Redesigning a minibinder for the Rex repressor

The target is the redox-sensing transcriptional repressor Rex from Gemmatimonadota.

Target sequence: MLPRKIADSTVRRLALYLRFLEEFEGQGRDTISSESLAQRAGTTSAQVRKDLSFFGSFGKRGLGYDVHALISRLRDILGLGRGYRVLIVGAGRLAGALVQYAGFPARGFGVVAVVDHDPAKIGTVWGNLAIEDVAGLEAIVARERVEIAILVTPAEPAQSLVDRLVAAGVTAVLNFAPVQLHVPEGIDVKNVNLAVELETLSYALAHRVSA

Starting binder sequence: GEREFREMLEELMEELRDLLKEIIRLLRESGNERYANILEEKLKNAKNINDFVDAYLIALQIASEVRDDDDDDDDFF

Co-folded model of the target and the binder:
């Protein structure tokens, strides 16, 4: 069976459905209606049914969806069935939160290293990781077989660090730094700084909304 | 130490709260009431750093969904 290309917007909605389904499972619910899932996800029951229909028949008429089965299937669709090795670059407040974030290991994202340049931070232990010197970035990427880098630095060093990451073979970057990064073709960068996204969203909404 | 780390996370949670409140306000002003209600409930129930990171990531997904009204798979005027 050939894999089908899924629109980015559909992928984002599926990820959102998964988050809420996990909440429902934690509440002990075995089944959920498309109406309930849509309400939580901020969409329509028709949209939920359409999105889920791409991946087979999950629901029974009048009975809803099996929560556990749907979670399992959505994890497979979203590529969460295997682990990904993650490096955090920058040992600031947000990095500390991300190291503690249970959602990453739950979804197969394993933080394998944290790096920083500050001598006062190097050697500090967060959970089971000691903060390492960013001077050894390339060796750490190779040693840990890093697949995803999370860049949580100030603006100033961000471009040079992503250049080093790319040269070391990293092809996926989550950019929390408040700058636009320039990368070669084939490198995936997702901008995840909410403050920057808020500014972009504000501009877009101001130019679209007339009522 | 451990106390300083905890204080650092508390400061971050306050910053995240402020950011989330701003996106909730923008969503309401633009008529995206259901999305605004989702984030408001997440924020109201947020008790620890994990909850705030969850809310942060959901807010990013929502912001992206709202902005992607210019998605190339839709008809242009």
């Amino acid at each position: 069976m050939l894999p089908r290309k899924i629109a980015d917007s559909t992928v984002r909605r599926l990820a959102l459905y998964l988050r809420f389904l996990e909440e429902f499972e934690g509440q002990g619910r075995d089944t959920i209606s498309s109406e309930s899932l849509a309400q939580r996800a901020g969409t329509t029951s028709a949209q939920v049914r359409k999105d889920l229909s791409f991946f087979g028949s999950f629901g029974k008429r009048g009975l809803g969806y099996d929560v556990h089965a749907l979670i399992s299937r959505l994890r497979d669709i979203l590529g969460l069935g295997r682990g990904y090795r993650v490096l955090i670059v920058g040992a600031g407040r947000l990095a500390g939160a991300l190291v503690q974030y249970a959602g990453f290991p739950a979804r197969g994202f394993g933080v394998v290293a944290v790096v920083d340049h500050d001598p006062a931070k190097i050697g500090t232990v967060w959970g089971n990781l000691a903060i390492e010197d960013v001077a050894g970035l390339e060796a750490i990427v190779a040693r840990e077989r890093v697949e995803i880098a999370i860049l949580v630095t100030p603006a100033e060093p961000a471009q040079s660090l992503v250049d080093r990451l790319v040269a070391a073979g990293v092809t996926a970057v989550l950019n929390f730094a408040p700058v636009q990064l320039h990368v070669p073709e084939g490198i995936d960068v997702k901008n995840v700084n909410l403050a920057v996204e808020l500014e972009t969203l504000s501009y877009a909404l101001a130019h679209r909304v007339s009522a | 130490g451990e106390r300083e780390f905890r204080e650092m996370l508390e400061e971050l949670m306050e910053e995240l709260r402020d950011l989330l409140k701003e996106i909730i306000r923008l969503l309401r002003e633009s008529g995206n009431e259901r999305y605004a209600n989702i984030l408001e409930e997440k924020l109201k129930n947020a008790k620890n750093i994990n909850d705030f990171v969850d809310a942060y990531l959901i807010a990013l997904q929502i912001a992206s969904e709202v902005r992607d009204d210019d998605d190339d798979d839709d008809d242009f005027f």

Every structure and binding outcome here is computed, and none is measured.

Design 1. What does L19A + E22F + A59Q + L60N do to the binder's affinity for Rex? Result: It sharply lowers predicted affinity, so the starting binder remains the baseline. The original residues cover a largely hydrophobic stretch of the target: binder L19, A59 and L60 all meet Rex L194, while binder E22 rests on Rex L198. The variant cannot be placed reliably, but shrinking one leucine and bringing polar amides to this oily surface are plausible causes.

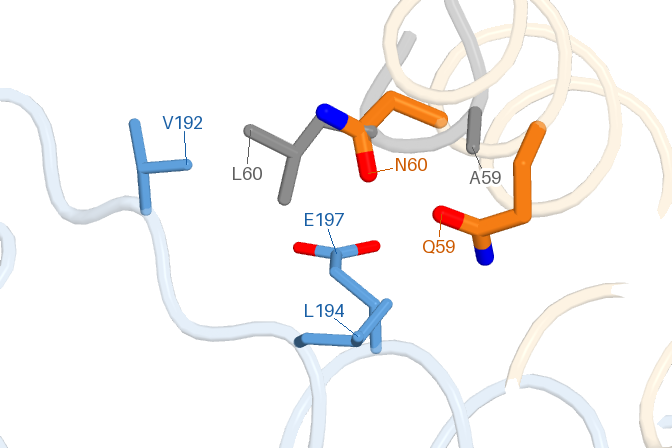
L60N and A59Q near Rex V192, L194 and E197, with old side chains in gray, new ones in orange and target residues in blue. These views use one predicted model apiece and draw its polar contacts as dashes; the description keeps to bonds found in a majority of the models.

Design 2. Does the L19G + L26M + D54E + R67E variant enhance binding? Result: No, predicted binding falls steeply. In the baseline, binder L19 and L26 lie against Rex L194 and L198, while binder D54 and R67 form salt bridges with Rex R19 and E197. Glycine removes a packing side chain, and R67E would set one negative charge against another. Either could hurt, though no dependable model of the new complex emerges.

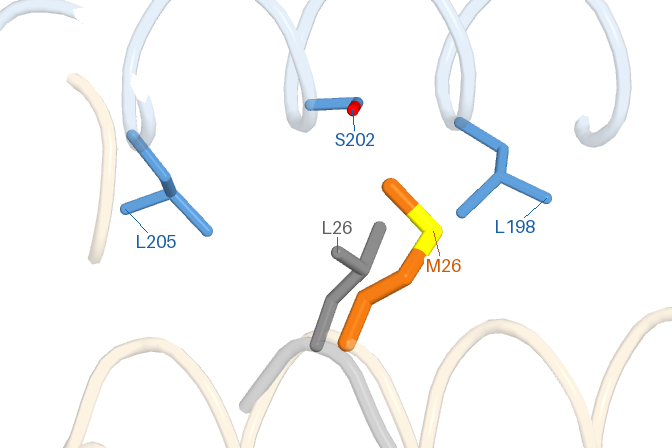
L26M beside Rex L198, S202 and L205, with the variant overlaid on the baseline pose.

Design 3. Is it fair to say that R34Q outperforms the baseline? Result: No, predicted binding is on par, and the baseline stays. Binder R34, in helix 2, only grazes Rex Q39, G42 and T43, and glutamine remains similarly peripheral. Its charge appears to matter little at this edge of the interface.

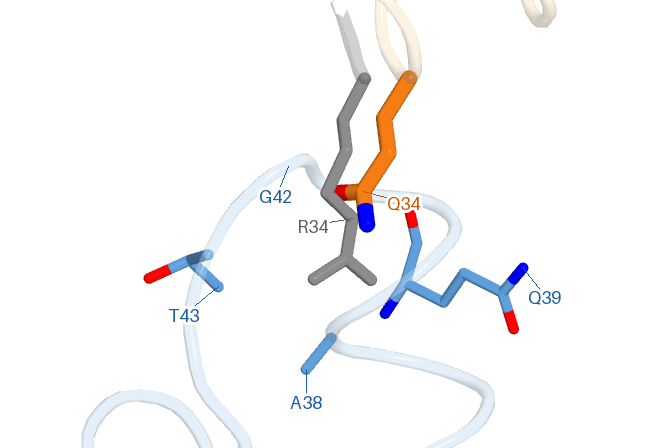
R34Q near Rex Q39, G42 and T43.

Design 4. What does L57I do to affinity for the target? Result: It leaves predicted affinity about where it was, and is not kept. Leucine and isoleucine at this helix 3 position both sit against Rex Y101, suggesting that the aromatic ring accepts either shape of hydrophobic neighbor.

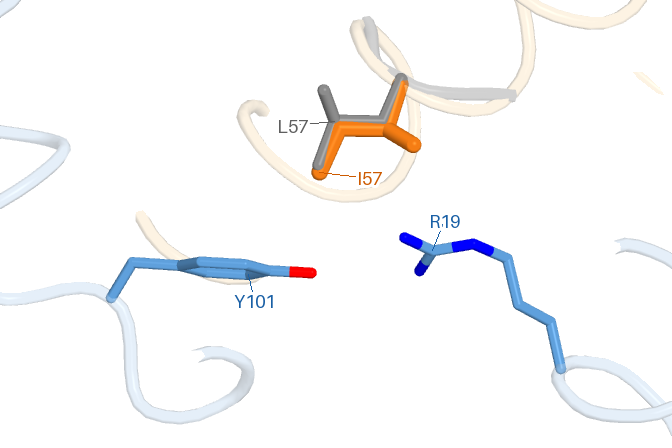
L57I beside Rex R19 and Y101.

Design 5. Does E22I leave binding better or worse than the baseline? Result: Worse, by prediction. Binder E22, in helix 1, leans on Rex L198, whereas isoleucine finds no lasting contact. Nearby binder L26 also loses its hold on L198. Glutamate's longer side chain may reach a surface that the branched isoleucine cannot, so greater hydrophobicity does not guarantee better packing.

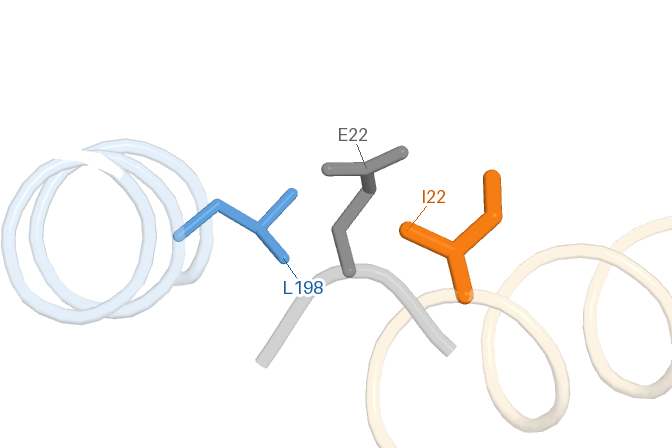
E22I beside Rex L198.

Design 6. Is binding lower or higher after Y35K + N50L + I58Y + D70R? Result: Predicted binding is much lower. In helix 3 of the baseline, N50 hydrogen bonds to the backbone of Rex Q100 and A102, and I58 lies against Rex R19. Leucine's side chain cannot make those bonds, and tyrosine may be too bulky at position 58. With the variant's placement uncertain, neither explanation can be singled out.

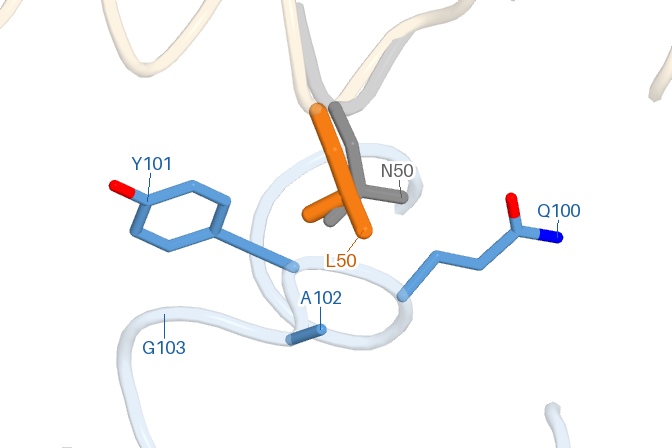
N50L near Rex Q100, Y101 and A102, with the variant overlaid on the baseline pose.

Design 7. What does F5L + M8N + E15D + Y56W do to the binder's affinity? Result: It lowers the computed affinity. Originally, binder F5 and M8 both touch Rex W126, binder E15 pairs with Rex R93, and binder Y56 nestles against Rex F176 and L194. Shorter side chains in helix 1 might fall short of their partners, while tryptophan might crowd its site in helix 3. The new contacts are too uncertain to tell.

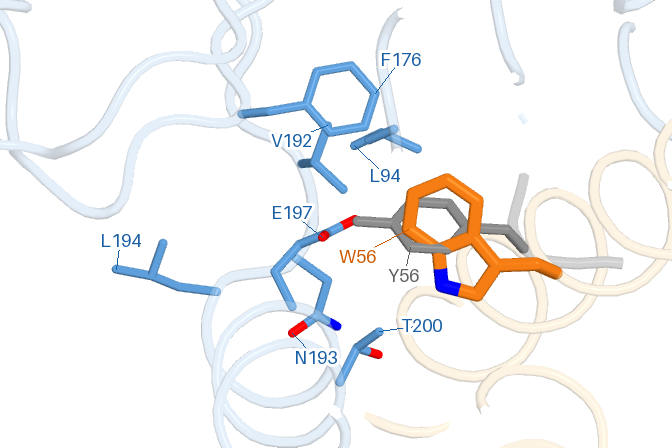
Y56W among Rex L94, F176, V192 and L194.

Design 8. Does F5Y + M8R + E15Q + E65T enhance binding? Result: No, it reduces predicted binding, and the complex has no trustworthy arrangement. The replacements remove the binder acids that pair with Rex R93 and R13, and put an arginine where binder M8 meets R93. Lost attraction and added repulsion are a reasonable guess, but the effects of the individual replacements cannot be separated.

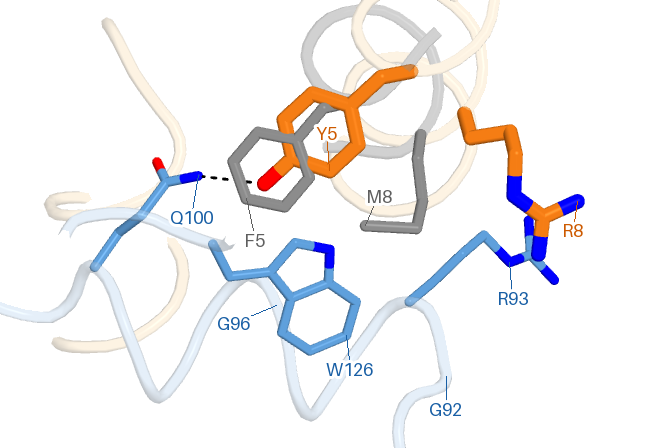
F5Y and M8R near Rex R93, G96, Q100 and W126.

Design 9. Is it accurate to say that A59V outperforms the baseline? Result: No, it is predicted to underperform. Binder A59, in helix 3, sits against Rex L194, and with valine there the binder no longer settles into a clear position. Since this is the only replacement, the likely lesson is that the site has little room beyond alanine's methyl group.

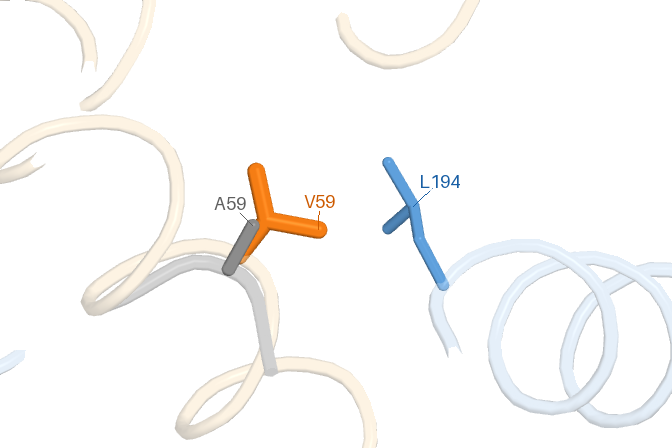
A59V beside Rex L194.

Design 10. What happens to affinity with F5L + L12P + I23R + E65L? Result: Predicted affinity drops. In the baseline, binder L12 touches Rex R93 and L94, and binder I23 touches Rex L194 and L198. Proline could disrupt helix 1, and arginine brings a charge to those leucines. The binder also gives up an aromatic ring at position 5 and an acid at 65, and no reliable structure shows which change matters.

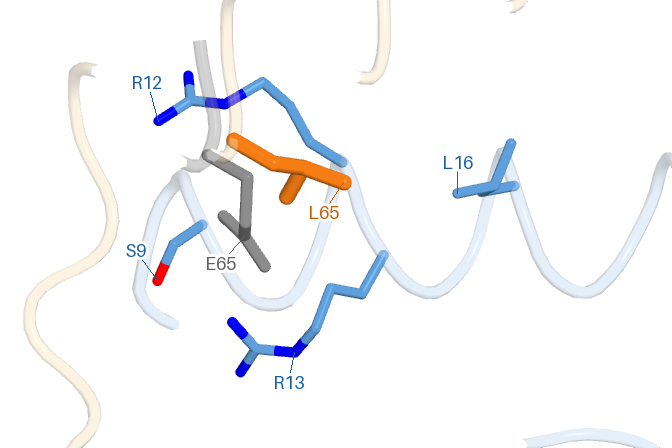
E65L near Rex S9, R12, R13 and L16.

Design 11. Does S30P + E65K + D70S + D73G leave binding better or worse? Result: Neither, as modelled binding looks about equal and the baseline stands. Binder position 30 loses contact with Rex L205, and position 65 loses its salt bridge to Rex R13. Positions 70 and 73 make little or no contact either way. That salt bridge seems dispensable, although a new one between binder E29 and Rex R208 may compensate.

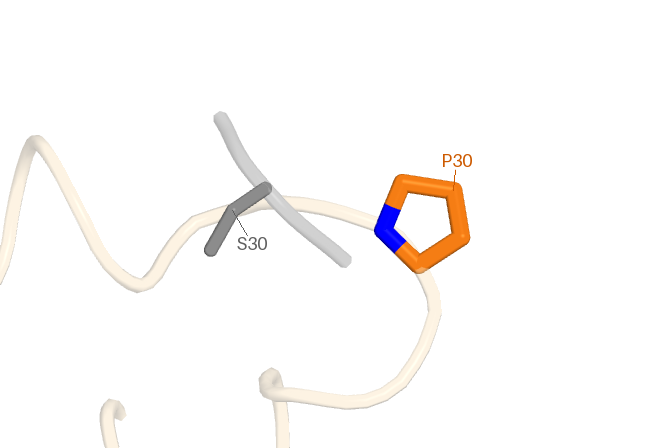
S30P with the old binder overlaid on the new pose, and no target residue near enough to draw.

Design 12. Is binding lower or higher after D54R + Y56Q + A59V + R67K? Result: Far lower, according to the prediction. All these replacements fall in helix 3. D54R turns the partner of Rex R19 into a like charge, Y56Q removes the ring lying against Rex F176 and L194, and A59V is already unfavorable alone. The penalties may add up, though the variant's contacts cannot be established.

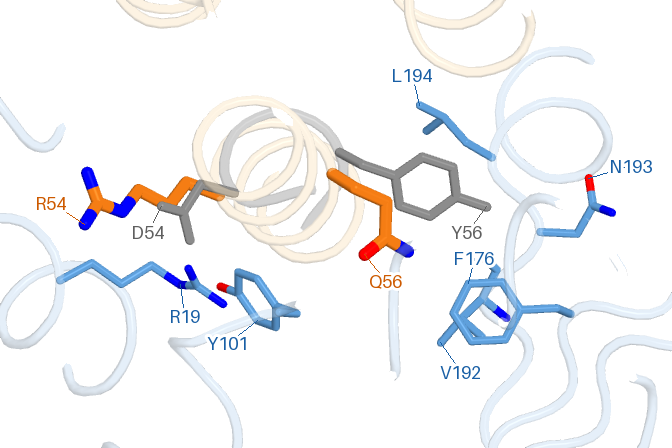
Y56Q and D54R near Rex R19, Y101, F176 and L194, with the variant overlaid on the baseline pose.

Design 13. What does L19E + K42L + D54P + I58S do to the binder's affinity? Result: It greatly lowers predicted affinity, leaving no convincing bound structure. Binder K42 and D54 originally form salt bridges with Rex E23 and R19, which leucine and proline cannot do. Proline may also distort helix 3, serine offers Rex R19 less packing surface, and L19E puts a charge beside Rex L194.

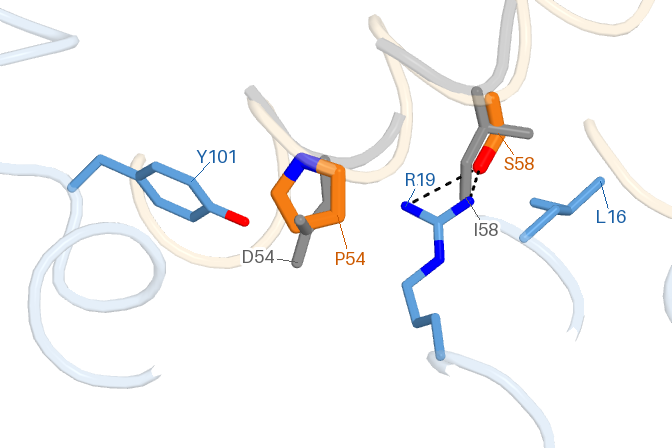
D54P and I58S near Rex L16, R19 and Y101.

Design 14. Does the F5Y variant enhance binding? Result: Yes, it enhances predicted binding and becomes the baseline. Like phenylalanine, tyrosine in helix 1 rests against Rex G96 and W126, but it adds a hydrogen bond to the backbone of G96. Keeping the ring while gaining a polar anchor probably explains the benefit, even though binder E11 and L12 loosen their contacts with Rex R93. This suggests that the other replacements cause the decline in design 8.

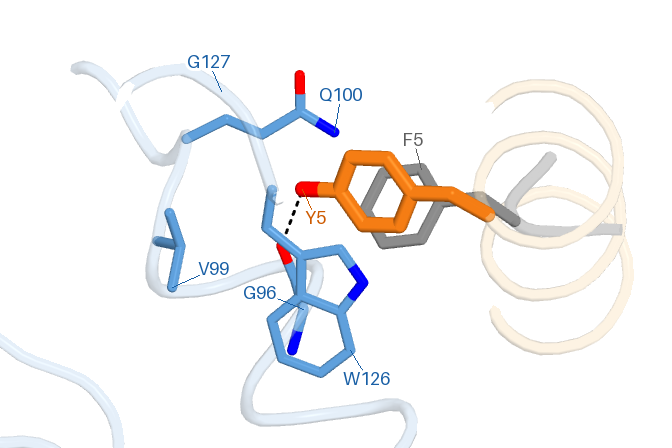
F5Y beside Rex G96, Q100 and W126.

Design 15. Is it fair to say that I23F + S30A + Y35F + V66W outperforms the new baseline? Result: No, predicted binding is comparable, so only F5Y carries forward. Binder position 23 trades Rex L194 for L198 and L201, and tryptophan at 66 keeps valine's contact with L201. Meanwhile, binder position 30 loses a backbone hydrogen bond to Rex R208, and position 35 leaves Rex G42. The gains and losses may simply cancel.

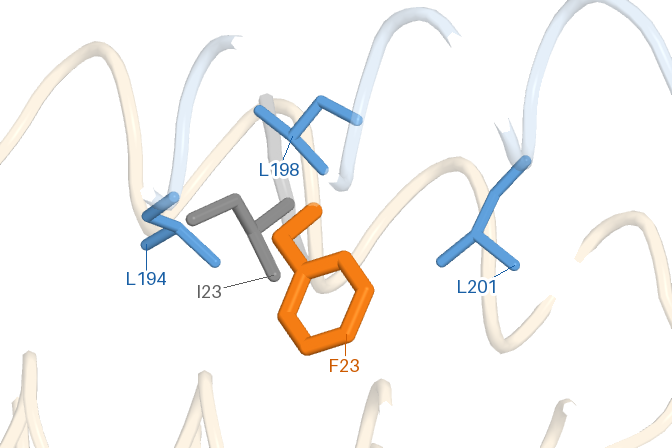
I23F near Rex L194, L198 and L201.

Design 16. What does L12V + E65L + D69E + D74A do to affinity? Result: It raises predicted affinity substantially, and all four replacements join the baseline. Binder E65 only skims Rex R12 and R13 in the F5Y baseline, whereas leucine packs against both, plausibly using the hydrocarbon stems of the arginines. Binder V12 also sits more firmly on Rex R93 than leucine does, and binder E11 regains its salt bridge there. Positions 69 and 74 have no persistent contact, so L12V and E65L are the likelier contributors, though neither is tested alone.

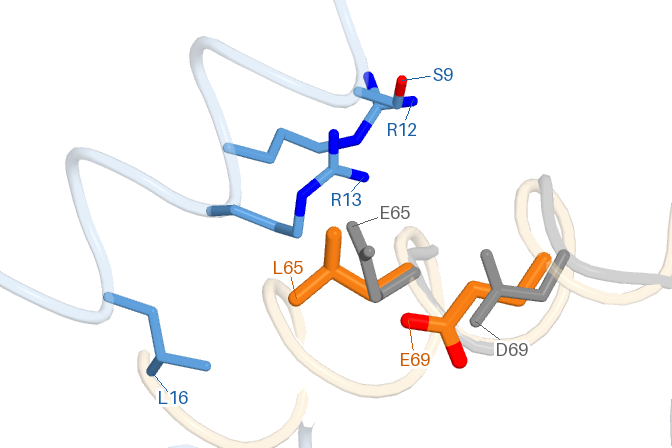
E65L and D69E with Rex S9, R12, R13 and L16.

Design 17. Does E11K + L26F + L60F + L65F leave binding better or worse? Result: Worse, by prediction, and the set is dropped. Each phenylalanine touches more of the target than the leucine it replaces. However, E11K swaps the salt bridge to Rex R93 for a like charge, and binder Y56 and S64 lose their packing on Rex L94 and R12. The charge reversal or the added bulk may outweigh the extra contact.

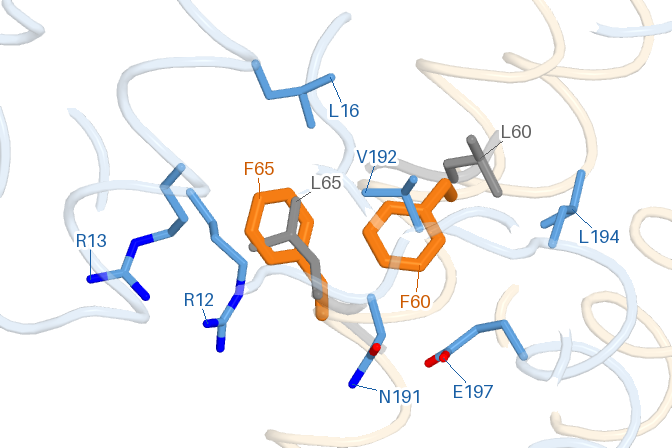
L60F and L65F near Rex R12, R13, L16, V192, L194 and E197.

Design 18. Is binding lower or higher after R3E + I38T + K42N + Q61T? Result: Predicted binding is higher, and the set is kept. In helix 2, binder T38 preserves isoleucine's packing on Rex F20, R40 and A41 while adding hydrogen bonds to the backbone of Rex R40 and G42. Binder position 42 exchanges a salt bridge with Rex E23 for a hydrogen bond to R40. In helix 3, T61 settles onto Rex R12 and L16, which glutamine only brushes. Binder position 3 stays out of contact, so the gain probably comes from some combination of the other three.

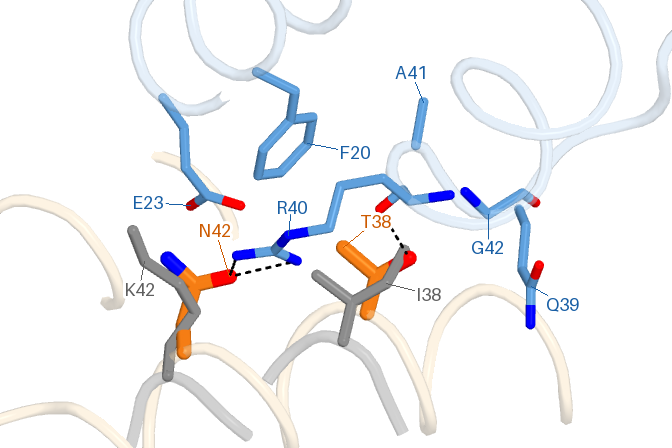
I38T and K42N near Rex F20, E23, R40, A41 and G42.

Design 18 is the best overall and is predicted to bind far better than the starting binder. It carries R3E + F5Y + L12V + I38T + K42N + Q61T + E65L + D69E + D74A.

Final binder sequence: GEEEYREMLEEVMEELRDLLKEIIRLLRESGNERYANTLEENLKNAKNINDFVDAYLIALTIASLVRDEDDDDADFF

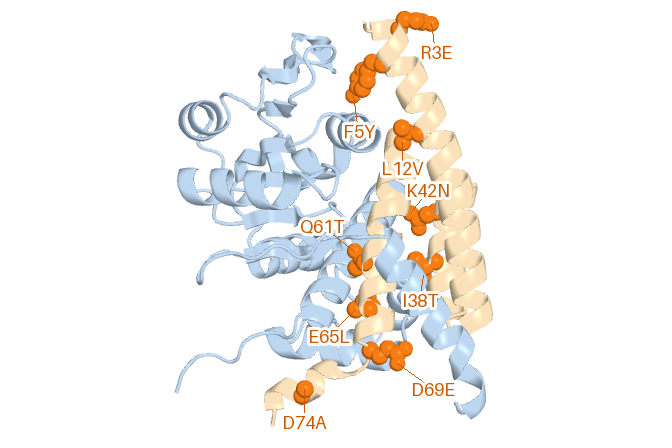
The final complex, with Rex in pale blue, the binder in pale orange and side chains that differ from the start as orange spheres.

So what does Rex want from a binder? The predictions favor hydrophobic cover over Rex L194, supplied by binder L19, I23, Y56 and L60, with a small alanine at position 59. They also favor keeping binder D54, which bonds to Rex R19 and Y101, and its neighbors N50 and I58. Every design that replaces binder L19 or D54 fares far worse, though always alongside other changes.

Around that center, the predictions favor side chains that both pack and hydrogen bond to the target's backbone. Binder Y5 is the clearest case, and T38 fits the same pattern. The best design also keeps acids at binder positions 11 and 15 facing Rex R93, and an arginine at 67 facing Rex E197. Valine at binder position 12, asparagine at 42, threonine at 61 and leucine at 65 are favored as parts of larger sets.

The predictions argue against valine at binder position 59 and isoleucine at 22, each unfavorable alone. Less directly, they discourage prolines in the middle of helices 1 and 3, charges aimed at Rex L194, and reversing the charge at binder positions 11, 54 or 67. Larger aromatic residues are no shortcut either, since touching more of Rex does not by itself improve predicted binding.